Swapping side chains on a minibinder against DinB

Our target is the damage-inducible protein DinB from Solitalea, with this sequence: MKSHFQRLYEYENWANGRVINTLKQISNPPERSLLLLAHLLISQREWLHRIVKKTTTNKFWELYDLEQSESLYNQNSEEWRHFFLTIQEDDLNVPFHYQTSKGEQYDTPMFDILTHLINHSSYHRGQIIDSLKGVIEPLPITDFIVFSRNP

The minibinder we start from, our first baseline, is: SERSRRIIEKVIDRLAREYEQGTPEERKNVLARVKIHAENNPLFLRVLEEKGYDYAALMKLLQ

Computed backbone of the complex, before any changes:
Amino acid sequence: MKSHFQRLYEYENWANGRVINTLKQISNPPERSLLLLAHLLISQREWLHRIVKKTTTNKFWELYDLEQSESLYNQNSEEWRHFFLTIQEDDLNVPFHYQTSKGEQYDTPMFDILTHLINHSSYHRGQIIDSLKGVIEPLPITDFIVFSRNP
Amino acid sequence: SERSRRIIEKVIDRLAREYEQGTPEERKNVLARVKIHAENNPLFLRVLEEKGYDYAALMKLLQ
Repeated sequence: MKSHFQRLYEYENWANGRVINTLKQISNPPERSLLLLAHLLISQREWLHRIVKKTTTNKFWELYDLEQSESLYNQNSEEWRHFFLTIQEDDLNVPFHYQTSKGEQYDTPMFDILTHLINHSSYHRGQIIDSLKGVIEPLPITDFIVFSRNP
Repeated sequence: SERSRRIIEKVIDRLAREYEQGTPEERKNVLARVKIHAENNPLFLRVLEEKGYDYAALMKLLQ
């Protein structure tokens, strides 16, 4: 199970890297594309920083330029790699305790937190690619099955 | 919950065995994982101390 999440985060790096490289080819990238990319990357940072008790901003929506997003992409890649080197298989079943903005308290297995981040990223990556229709061709291909053929 | 407590008890027992059998680097890894769990789950910390482990002492070893 741990090795599967490590591979999924390698996929995340590959997919987000392709999106960033596509955006670099556009002289004035759409603001919506930049906002969605920043949100995707900020969410990955904020969840990890909650887990490892680093400073968090709790500001999940912020407009970054492409240079800021690439910097965060590189930071996330390094910090998540270190996290997966630290944790072991049994750690994924230990509950993570958190509270919603409405004060509801939850105990969620770390397994589900990691699954959430993968699903969340795929959702927003689809929105980013949709926002690039009519702006650039070809659109980036970020399907997991494409990654799995050429790791 | 009773299920969460059982999961935590099993994890703590495994961490203790890994610590006892580990190299200095492996022992640091165990302490880092204890820290992650204890800071993110009050029940984990409570069960750890109920089992006779001194969390504050363990964290001094991590530094």

Every structure and every change in binding that follows is a computed prediction, and none has been measured.

We begin by swapping the binder's glutamate 39 to aspartate. Glu39, on the second helix, rests against the target's Lys53 and hydrogen-bonds to it through the backbone. The predicted outlook for binding is neutral. Asp39 still leans on Lys53 but lacks the hydrogen bond, which suggests that this bond counts for little here. We keep the glutamate.

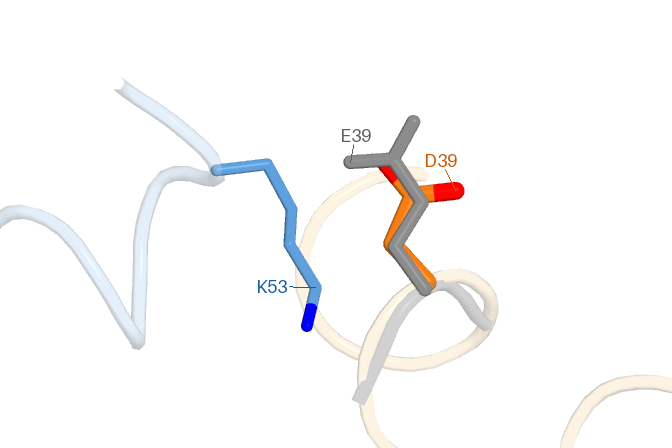
Glutamate 39 to aspartate beside the target's Lys53, with the old side chain in gray, the new one in orange and the target in blue. Each close-up shows one of several predicted models, with close polar atoms joined by dashes; a bond that most other predictions lack is treated as absent in the text.

Next is histidine 37 to threonine, on the same helix. His37 hydrogen-bonds to the target's Asp91 and lies against both Asp91 and Val94. We try it, and binding drops, according to the model. The variant cannot be placed reliably on the target, so we have no new contacts to read. Threonine may be too short to do the histidine's job, and the baseline stands.

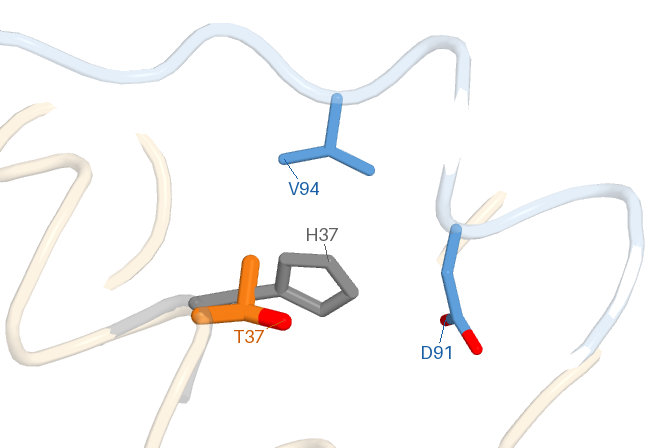
Histidine 37 to threonine, laid onto the baseline's pose, with the target's Asp91 and Val94.

Now take two swaps together, isoleucine 7 to valine and histidine 37 to leucine. Ile7, on the first helix, touches the target's Asn93, while His37 meets Asp91 and Val94. Were the binder to take on both, the expected result would be a loss of binding. Again no dependable pose emerges. Leucine's side chain cannot hydrogen-bond, a plausible cause, though we cannot separate that from the shortening at position 7. Neither swap is kept.

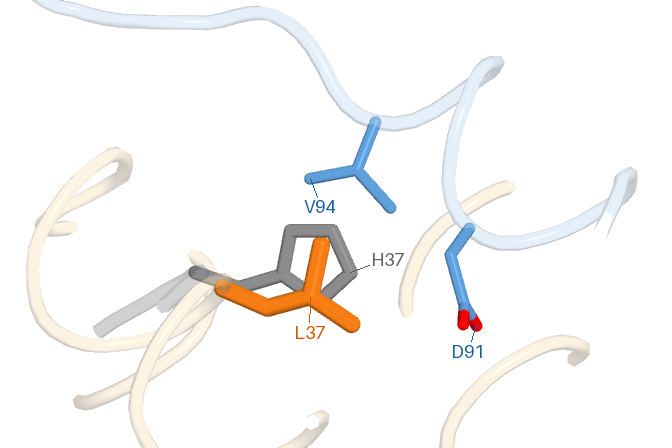
Histidine 37 to leucine, with the target's Asp91 and Val94.

What about histidine 37 to phenylalanine, which puts a different ring by the target's Asp91 and Val94? If the binder is edited this way, it is predicted to bind less strongly. Its position on the target is uncertain too. Since a small polar residue and an aromatic one both fall short, the site probably needs histidine's combination of reach and hydrogen bonding. His37 stays.

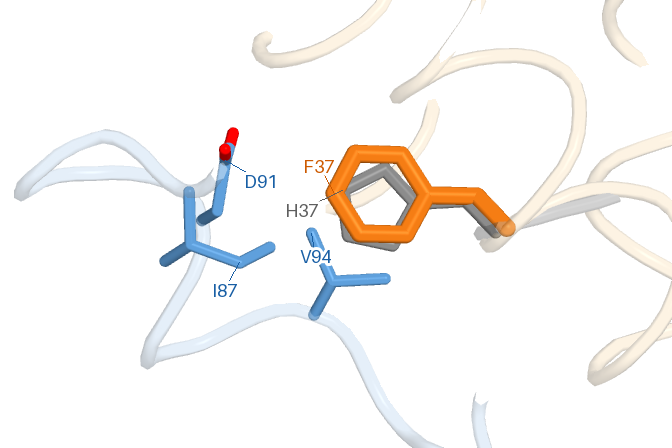
Histidine 37 to phenylalanine, with the target's Ile87, Asp91 and Val94.

We move along the second helix to swap alanine 32 to glutamine. Ala32 only grazes the target's Thr86. Introducing glutamine leaves predicted affinity about where it was. Gln32 makes no more of Thr86 than alanine does, so the extra length seems to find nothing to hold. The binder's Glu39 also loses its backbone hydrogen bond, at no apparent cost. The baseline is unchanged.

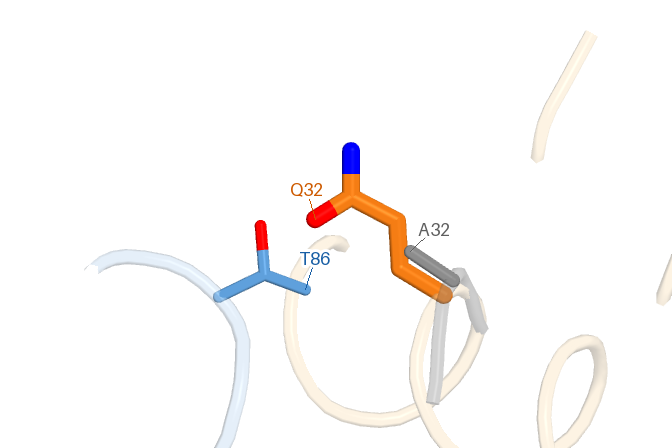
Alanine 32 to glutamine, with the target's Thr86.

Consider asparagine 29 to aspartate. The binder's Asn29 makes a hydrogen bond to the backbone of the target's Thr86. The prediction: a worse binder. We get no trustworthy pose, but the chemistry offers a reason. Asparagine can donate a hydrogen bond to a backbone carbonyl, whereas aspartate, much the same shape, cannot, and brings a negative charge besides. We retain Asn29.

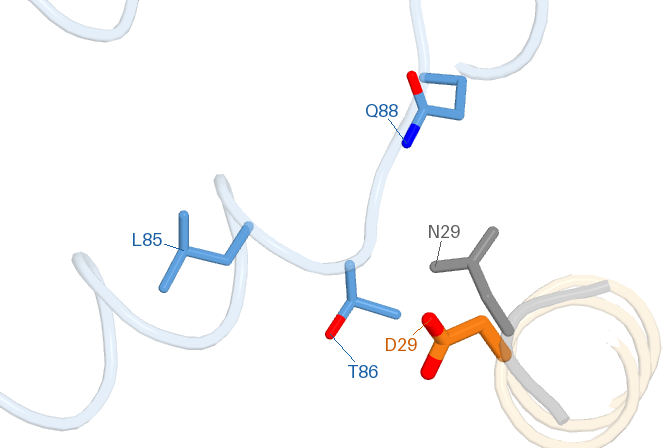
Asparagine 29 to aspartate, with the target's Leu85, Thr86 and Gln88.

Near the start of the first helix, we swap serine 4 to tryptophan. Ser4 scarcely reaches the target's Pro95. The computed outlook for binding is positive. Trp4 spreads across the target's Pro95, Asp107 and Pro109, all in strands. Proline rings make good partners for a flat aromatic face, and covering them probably explains the gain, which comes even though the binder's Glu39 loses its backbone hydrogen bond. This variant becomes the baseline.

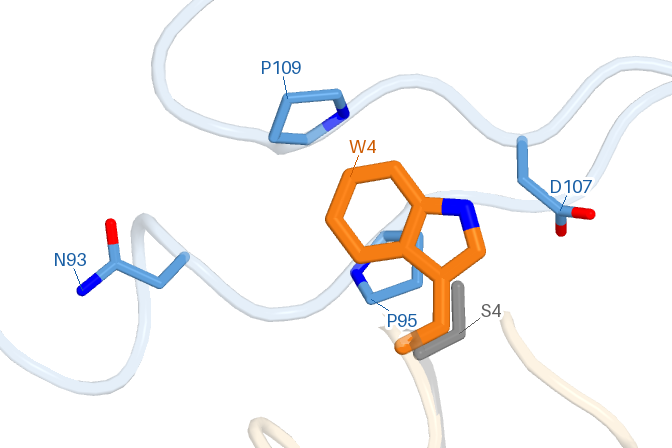
Serine 4 to tryptophan, with the target's Asn93, Pro95, Asp107 and Pro109.

From there we change isoleucine 36 to leucine. Ile36, on the second helix, brushes the target's Ile51, Thr86 and Ile87. We try it, and modelled binding holds steady. Leu36 settles against Ile51, while elsewhere the binder's Glu18 comes close to the target's Asp90, a like charge. Those effects may cancel, or both may be small. We stay with isoleucine.

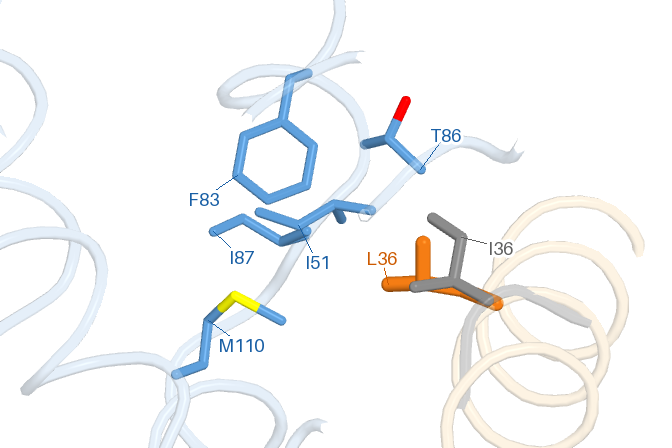
Isoleucine 36 to leucine, with the target's Ile51, Phe83, Thr86, Ile87 and Met110.

In the loop after the second helix, we swap asparagine 41 to methionine. Asn41 hydrogen-bonds to the backbone of the target's Pro95. Were the binder to adopt this swap, the predicted result would be a large improvement in binding. Met41 gives up that bond and lies against the target's Pro95 and Asp107, which the binder's Trp4 also touches. A flexible, nonpolar chain probably completes the cover over this patch, and that seems worth more than the hydrogen bond. Met41 joins Trp4 in the baseline.

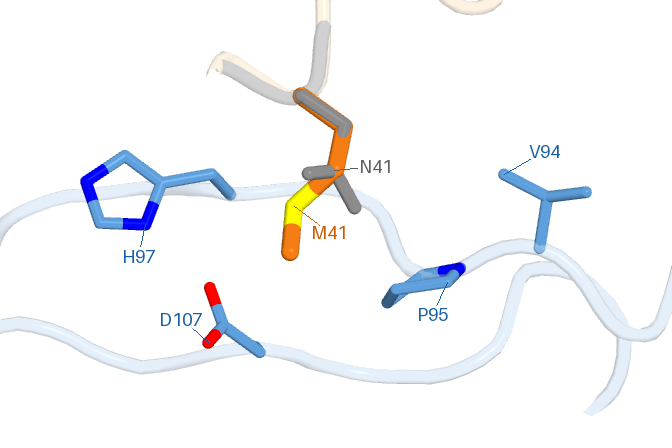
Asparagine 41 to methionine, with the target's Val94, Pro95, His97 and Asp107.

Now arginine 33 to lysine. Arg33 reaches from the second helix along the target's Thr86, Gln88 and Asp91, forming a salt bridge with Asp91. If we make this swap, the binder is expected to bind far less strongly. No reliable arrangement of the complex appears. Lysine keeps the positive charge, so what matters is probably arginine's longer reach and its flat guanidinium group, with its several hydrogen-bond donors. Arg33 remains.

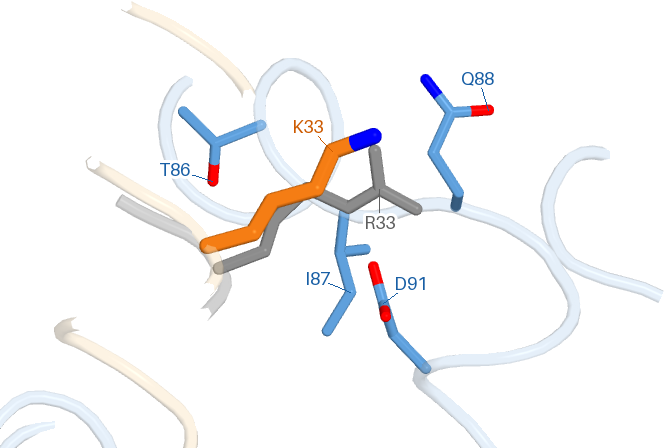
Arginine 33 to lysine, with the target's Thr86, Ile87, Gln88 and Asp91.

Back in the loop, we take methionine 41 to histidine, replacing the chain that sits on the target's Pro95 and Asp107. Introducing histidine lowers the computed affinity. Yet His41 keeps both contacts, adds the target's His97 and hydrogen-bonds to Asp107, so the contacts alone do not explain the loss. Perhaps stripping water from a polar ring costs more than the bond repays. We keep methionine.

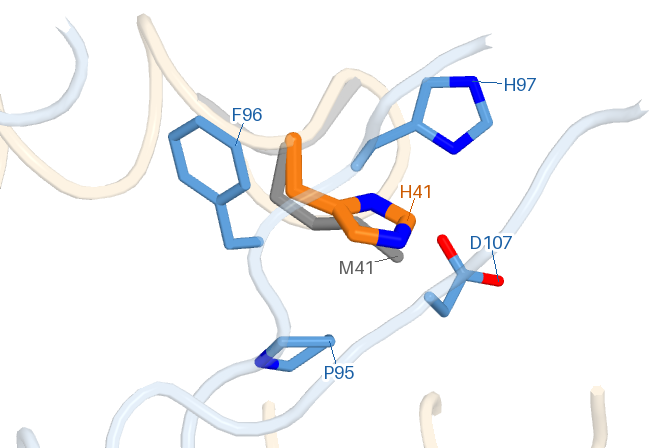
Methionine 41 to histidine, with the target's Pro95, Phe96, His97 and Asp107.

Then comes glutamate 39 to leucine. In this baseline, Glu39 simply rests on the target's Lys53. The forecast: essentially no change in binding. Leu39 rests there too, which suggests that the glutamate's charge contributes little despite the nearby lysine. The swap is not carried forward.

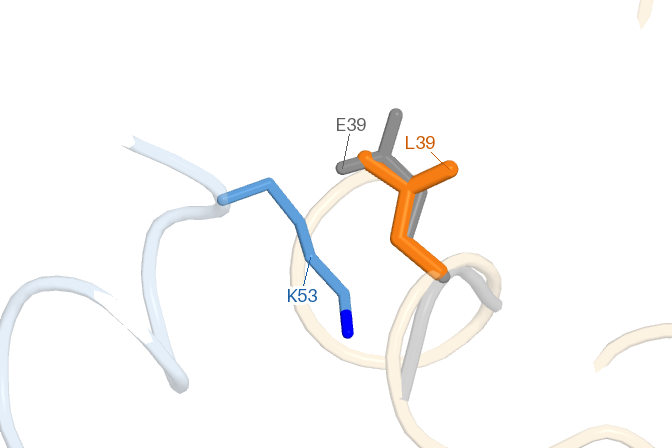
Glutamate 39 to leucine, with the target's Lys53.

Our next variant pairs tryptophan 4 to phenylalanine with methionine 41 to phenylalanine. Both old residues touch the target's Pro95 and Asp107, and Trp4 extends to Pro109. The modelled outlook for binding is negative. Both phenylalanines still meet Pro95 and Asp107, but the Pro109 contact is gone. The binder's Ile8 and Pro42 also come away from the target's Pro95 and His97, respectively. The patch seems to fit less snugly, though we cannot blame either swap alone, and the baseline holds.

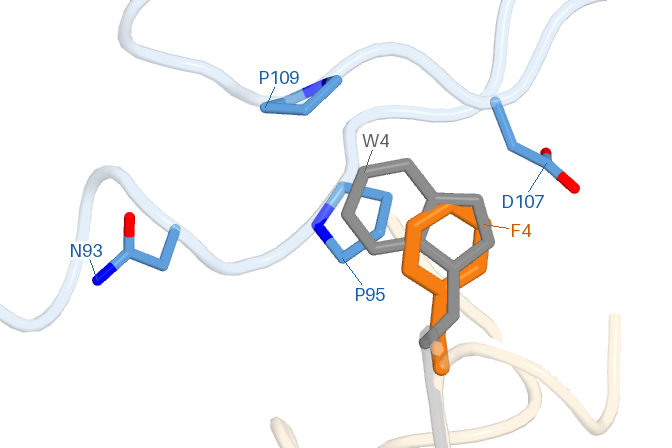
Tryptophan 4 to phenylalanine, with the target's Asn93, Pro95, Asp107 and Pro109.

Here is another pair, isoleucine 36 to leucine with glutamate 39 to glutamine. Ile36 now skims the target's Ile51 and Thr86, and Glu39 leans on its Lys53. We try both, and binding stays about level in the model. Leu36 sits more firmly on Ile51, and Gln39 keeps the Lys53 contact. That closer fit apparently adds little, and we adopt neither.

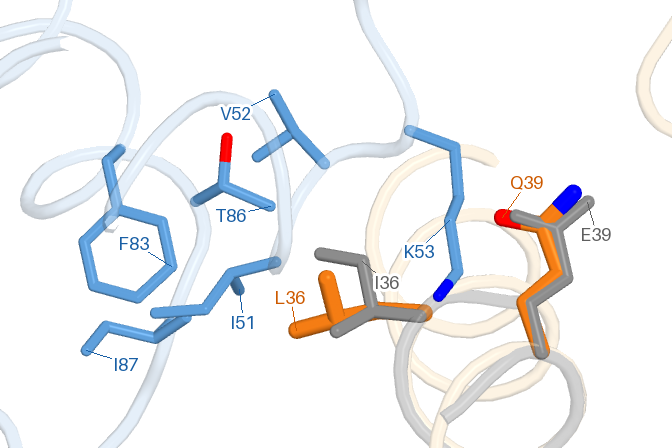
Isoleucine 36 to leucine and glutamate 39 to glutamine, with the target's Ile51, Val52, Lys53, Phe83, Thr86 and Ile87.

On the third helix, we swap phenylalanine 44 to leucine. Phe44 has only a glancing contact with the target's Val94. Were the binder to take this on, we would expect a loss of binding. Leu44 touches Val94 just as lightly, so the contacts give no explanation. The ring might help brace the binder's own helices. Phe44 stays.

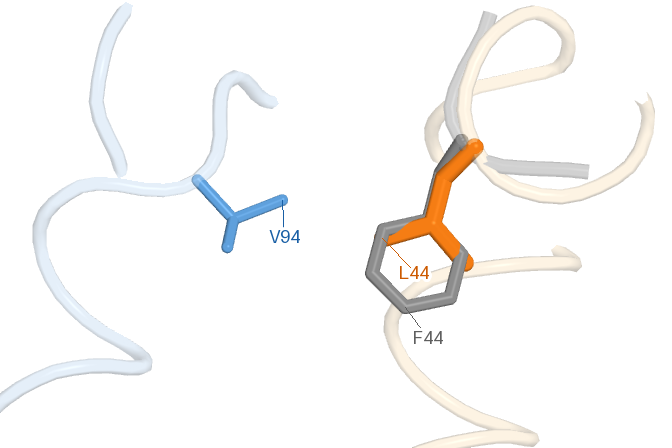
Phenylalanine 44 to leucine, with the target's Val94.

Now we combine glutamate 18 to glutamine with glutamate 39 to glycine. Glu18, on the first helix, has no lasting contact with the target, and Glu39 rests on the target's Lys53. If the binder carries both, it is predicted to bind more strongly. Gln18 hydrogen-bonds to the target's Gln88, Gly39 restores the backbone hydrogen bond to Lys53, and the binder's Arg33 gains a salt bridge with the target's Asp90. Removing negative charge near an acidic patch may help, but neither swap is tested alone, so the credit belongs to the pair. Both enter the baseline.

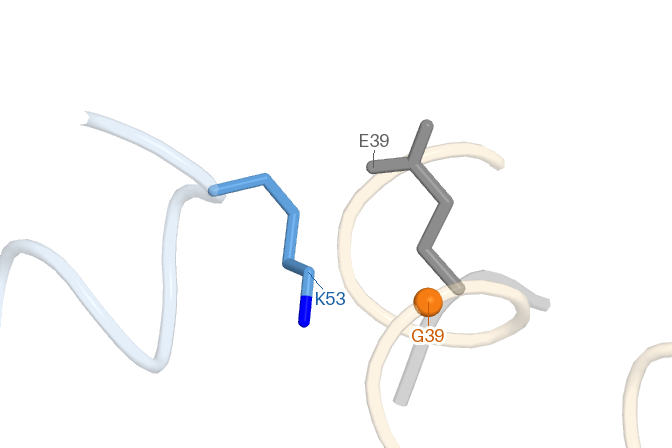
Glutamate 39 to glycine, with the target's Lys53.

Next door, we change asparagine 40 to aspartate. Asn40 hydrogen-bonds to the backbone of the target's Ile51, nestles against Ile51 and Phe96, and pairs backbone to backbone with His97. Introducing aspartate lowers predicted affinity. Asp40 leaves those partners for a salt bridge with the target's Lys53, whose hydrogen bond to the binder's backbone moves from Gly39 to Ile36. The new charge pair seems a poor trade for the neutral amide's network, so we keep Asn40.

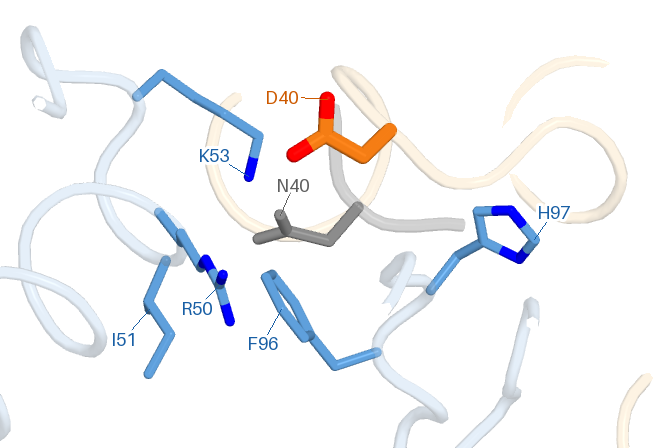
Asparagine 40 to aspartate, with the target's Arg50, Ile51, Lys53, Phe96 and His97.

We turn to alanine 32 to glutamate, with Ala32 still hardly touching the target's Thr86. The prediction: about the same binding. Glu32 is just as marginal a contact. As with glutamine, this position seems too peripheral to matter much, and alanine remains.

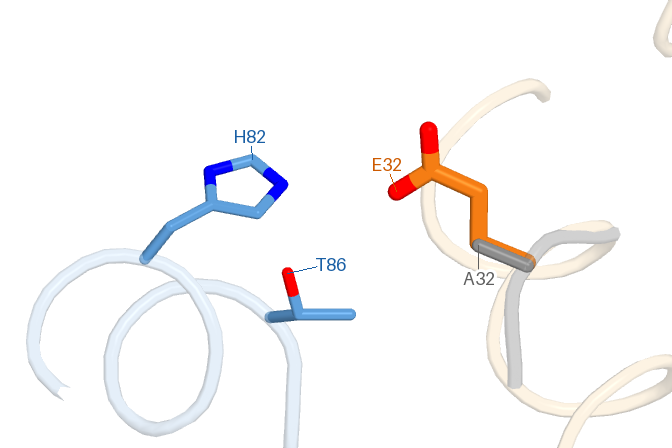
Alanine 32 to glutamate, with the target's His82 and Thr86.

Now take glutamine 18 to tyrosine. Gln18 holds a hydrogen bond to the target's Gln88. The predicted outlook for binding is strongly negative. Tyr18 loses that bond and merely brushes the target's Asp90, while the binder's Val11 loses its own contact with Asp90. The bulky ring may unseat this stretch of the first helix. We keep glutamine.

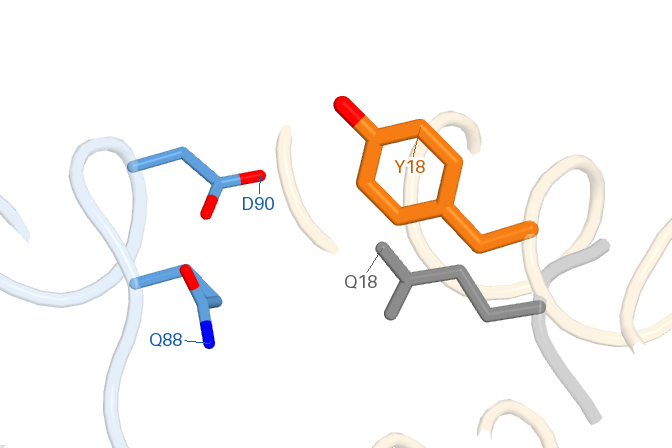
Glutamine 18 to tyrosine, with the target's Gln88 and Asp90.

The best design overall therefore carries serine 4 to tryptophan, glutamate 18 to glutamine, glutamate 39 to glycine and asparagine 41 to methionine. It has a confidently modelled interface and is predicted to bind far better than the starting design. Its sequence is: SERWRRIIEKVIDRLARQYEQGTPEERKNVLARVKIHAGNMPLFLRVLEEKGYDYAALMKLLQ

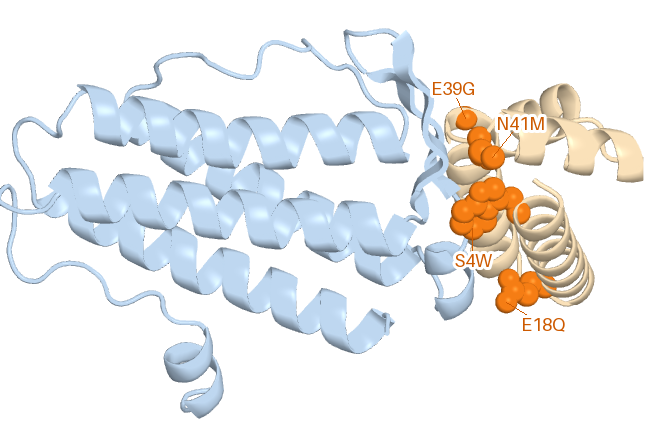
The whole final complex, with the target in pale blue, the binder in pale orange and the side chains that differ from the start as orange spheres.

So what does this target want? Over its Pro95, Asp107 and Pro109, the predictions favor broad, largely nonpolar cover, from tryptophan at binder position 4 and methionine at 41. Around the target's Gln88, Asp90 and Asp91, they favor particular polar side chains on the binder: arginine at 33, histidine at 37 and glutamine at 18, whose gain comes together with glycine at 39. Against the target's backbone at Thr86 and Ile51, they favor neutral asparagines at binder positions 29 and 40.

Binder positions 32, 36 and 39 tolerate the swaps we have seen. The predictions argue against aspartate at 29 or 40, lysine at 33, tyrosine at 18, histidine at 41, phenylalanines at both 4 and 41, leucine at 44, and threonine or phenylalanine at 37. On this surface they favor a side chain's exact shape and hydrogen-bonding ability over simply keeping a charge or adding a contact.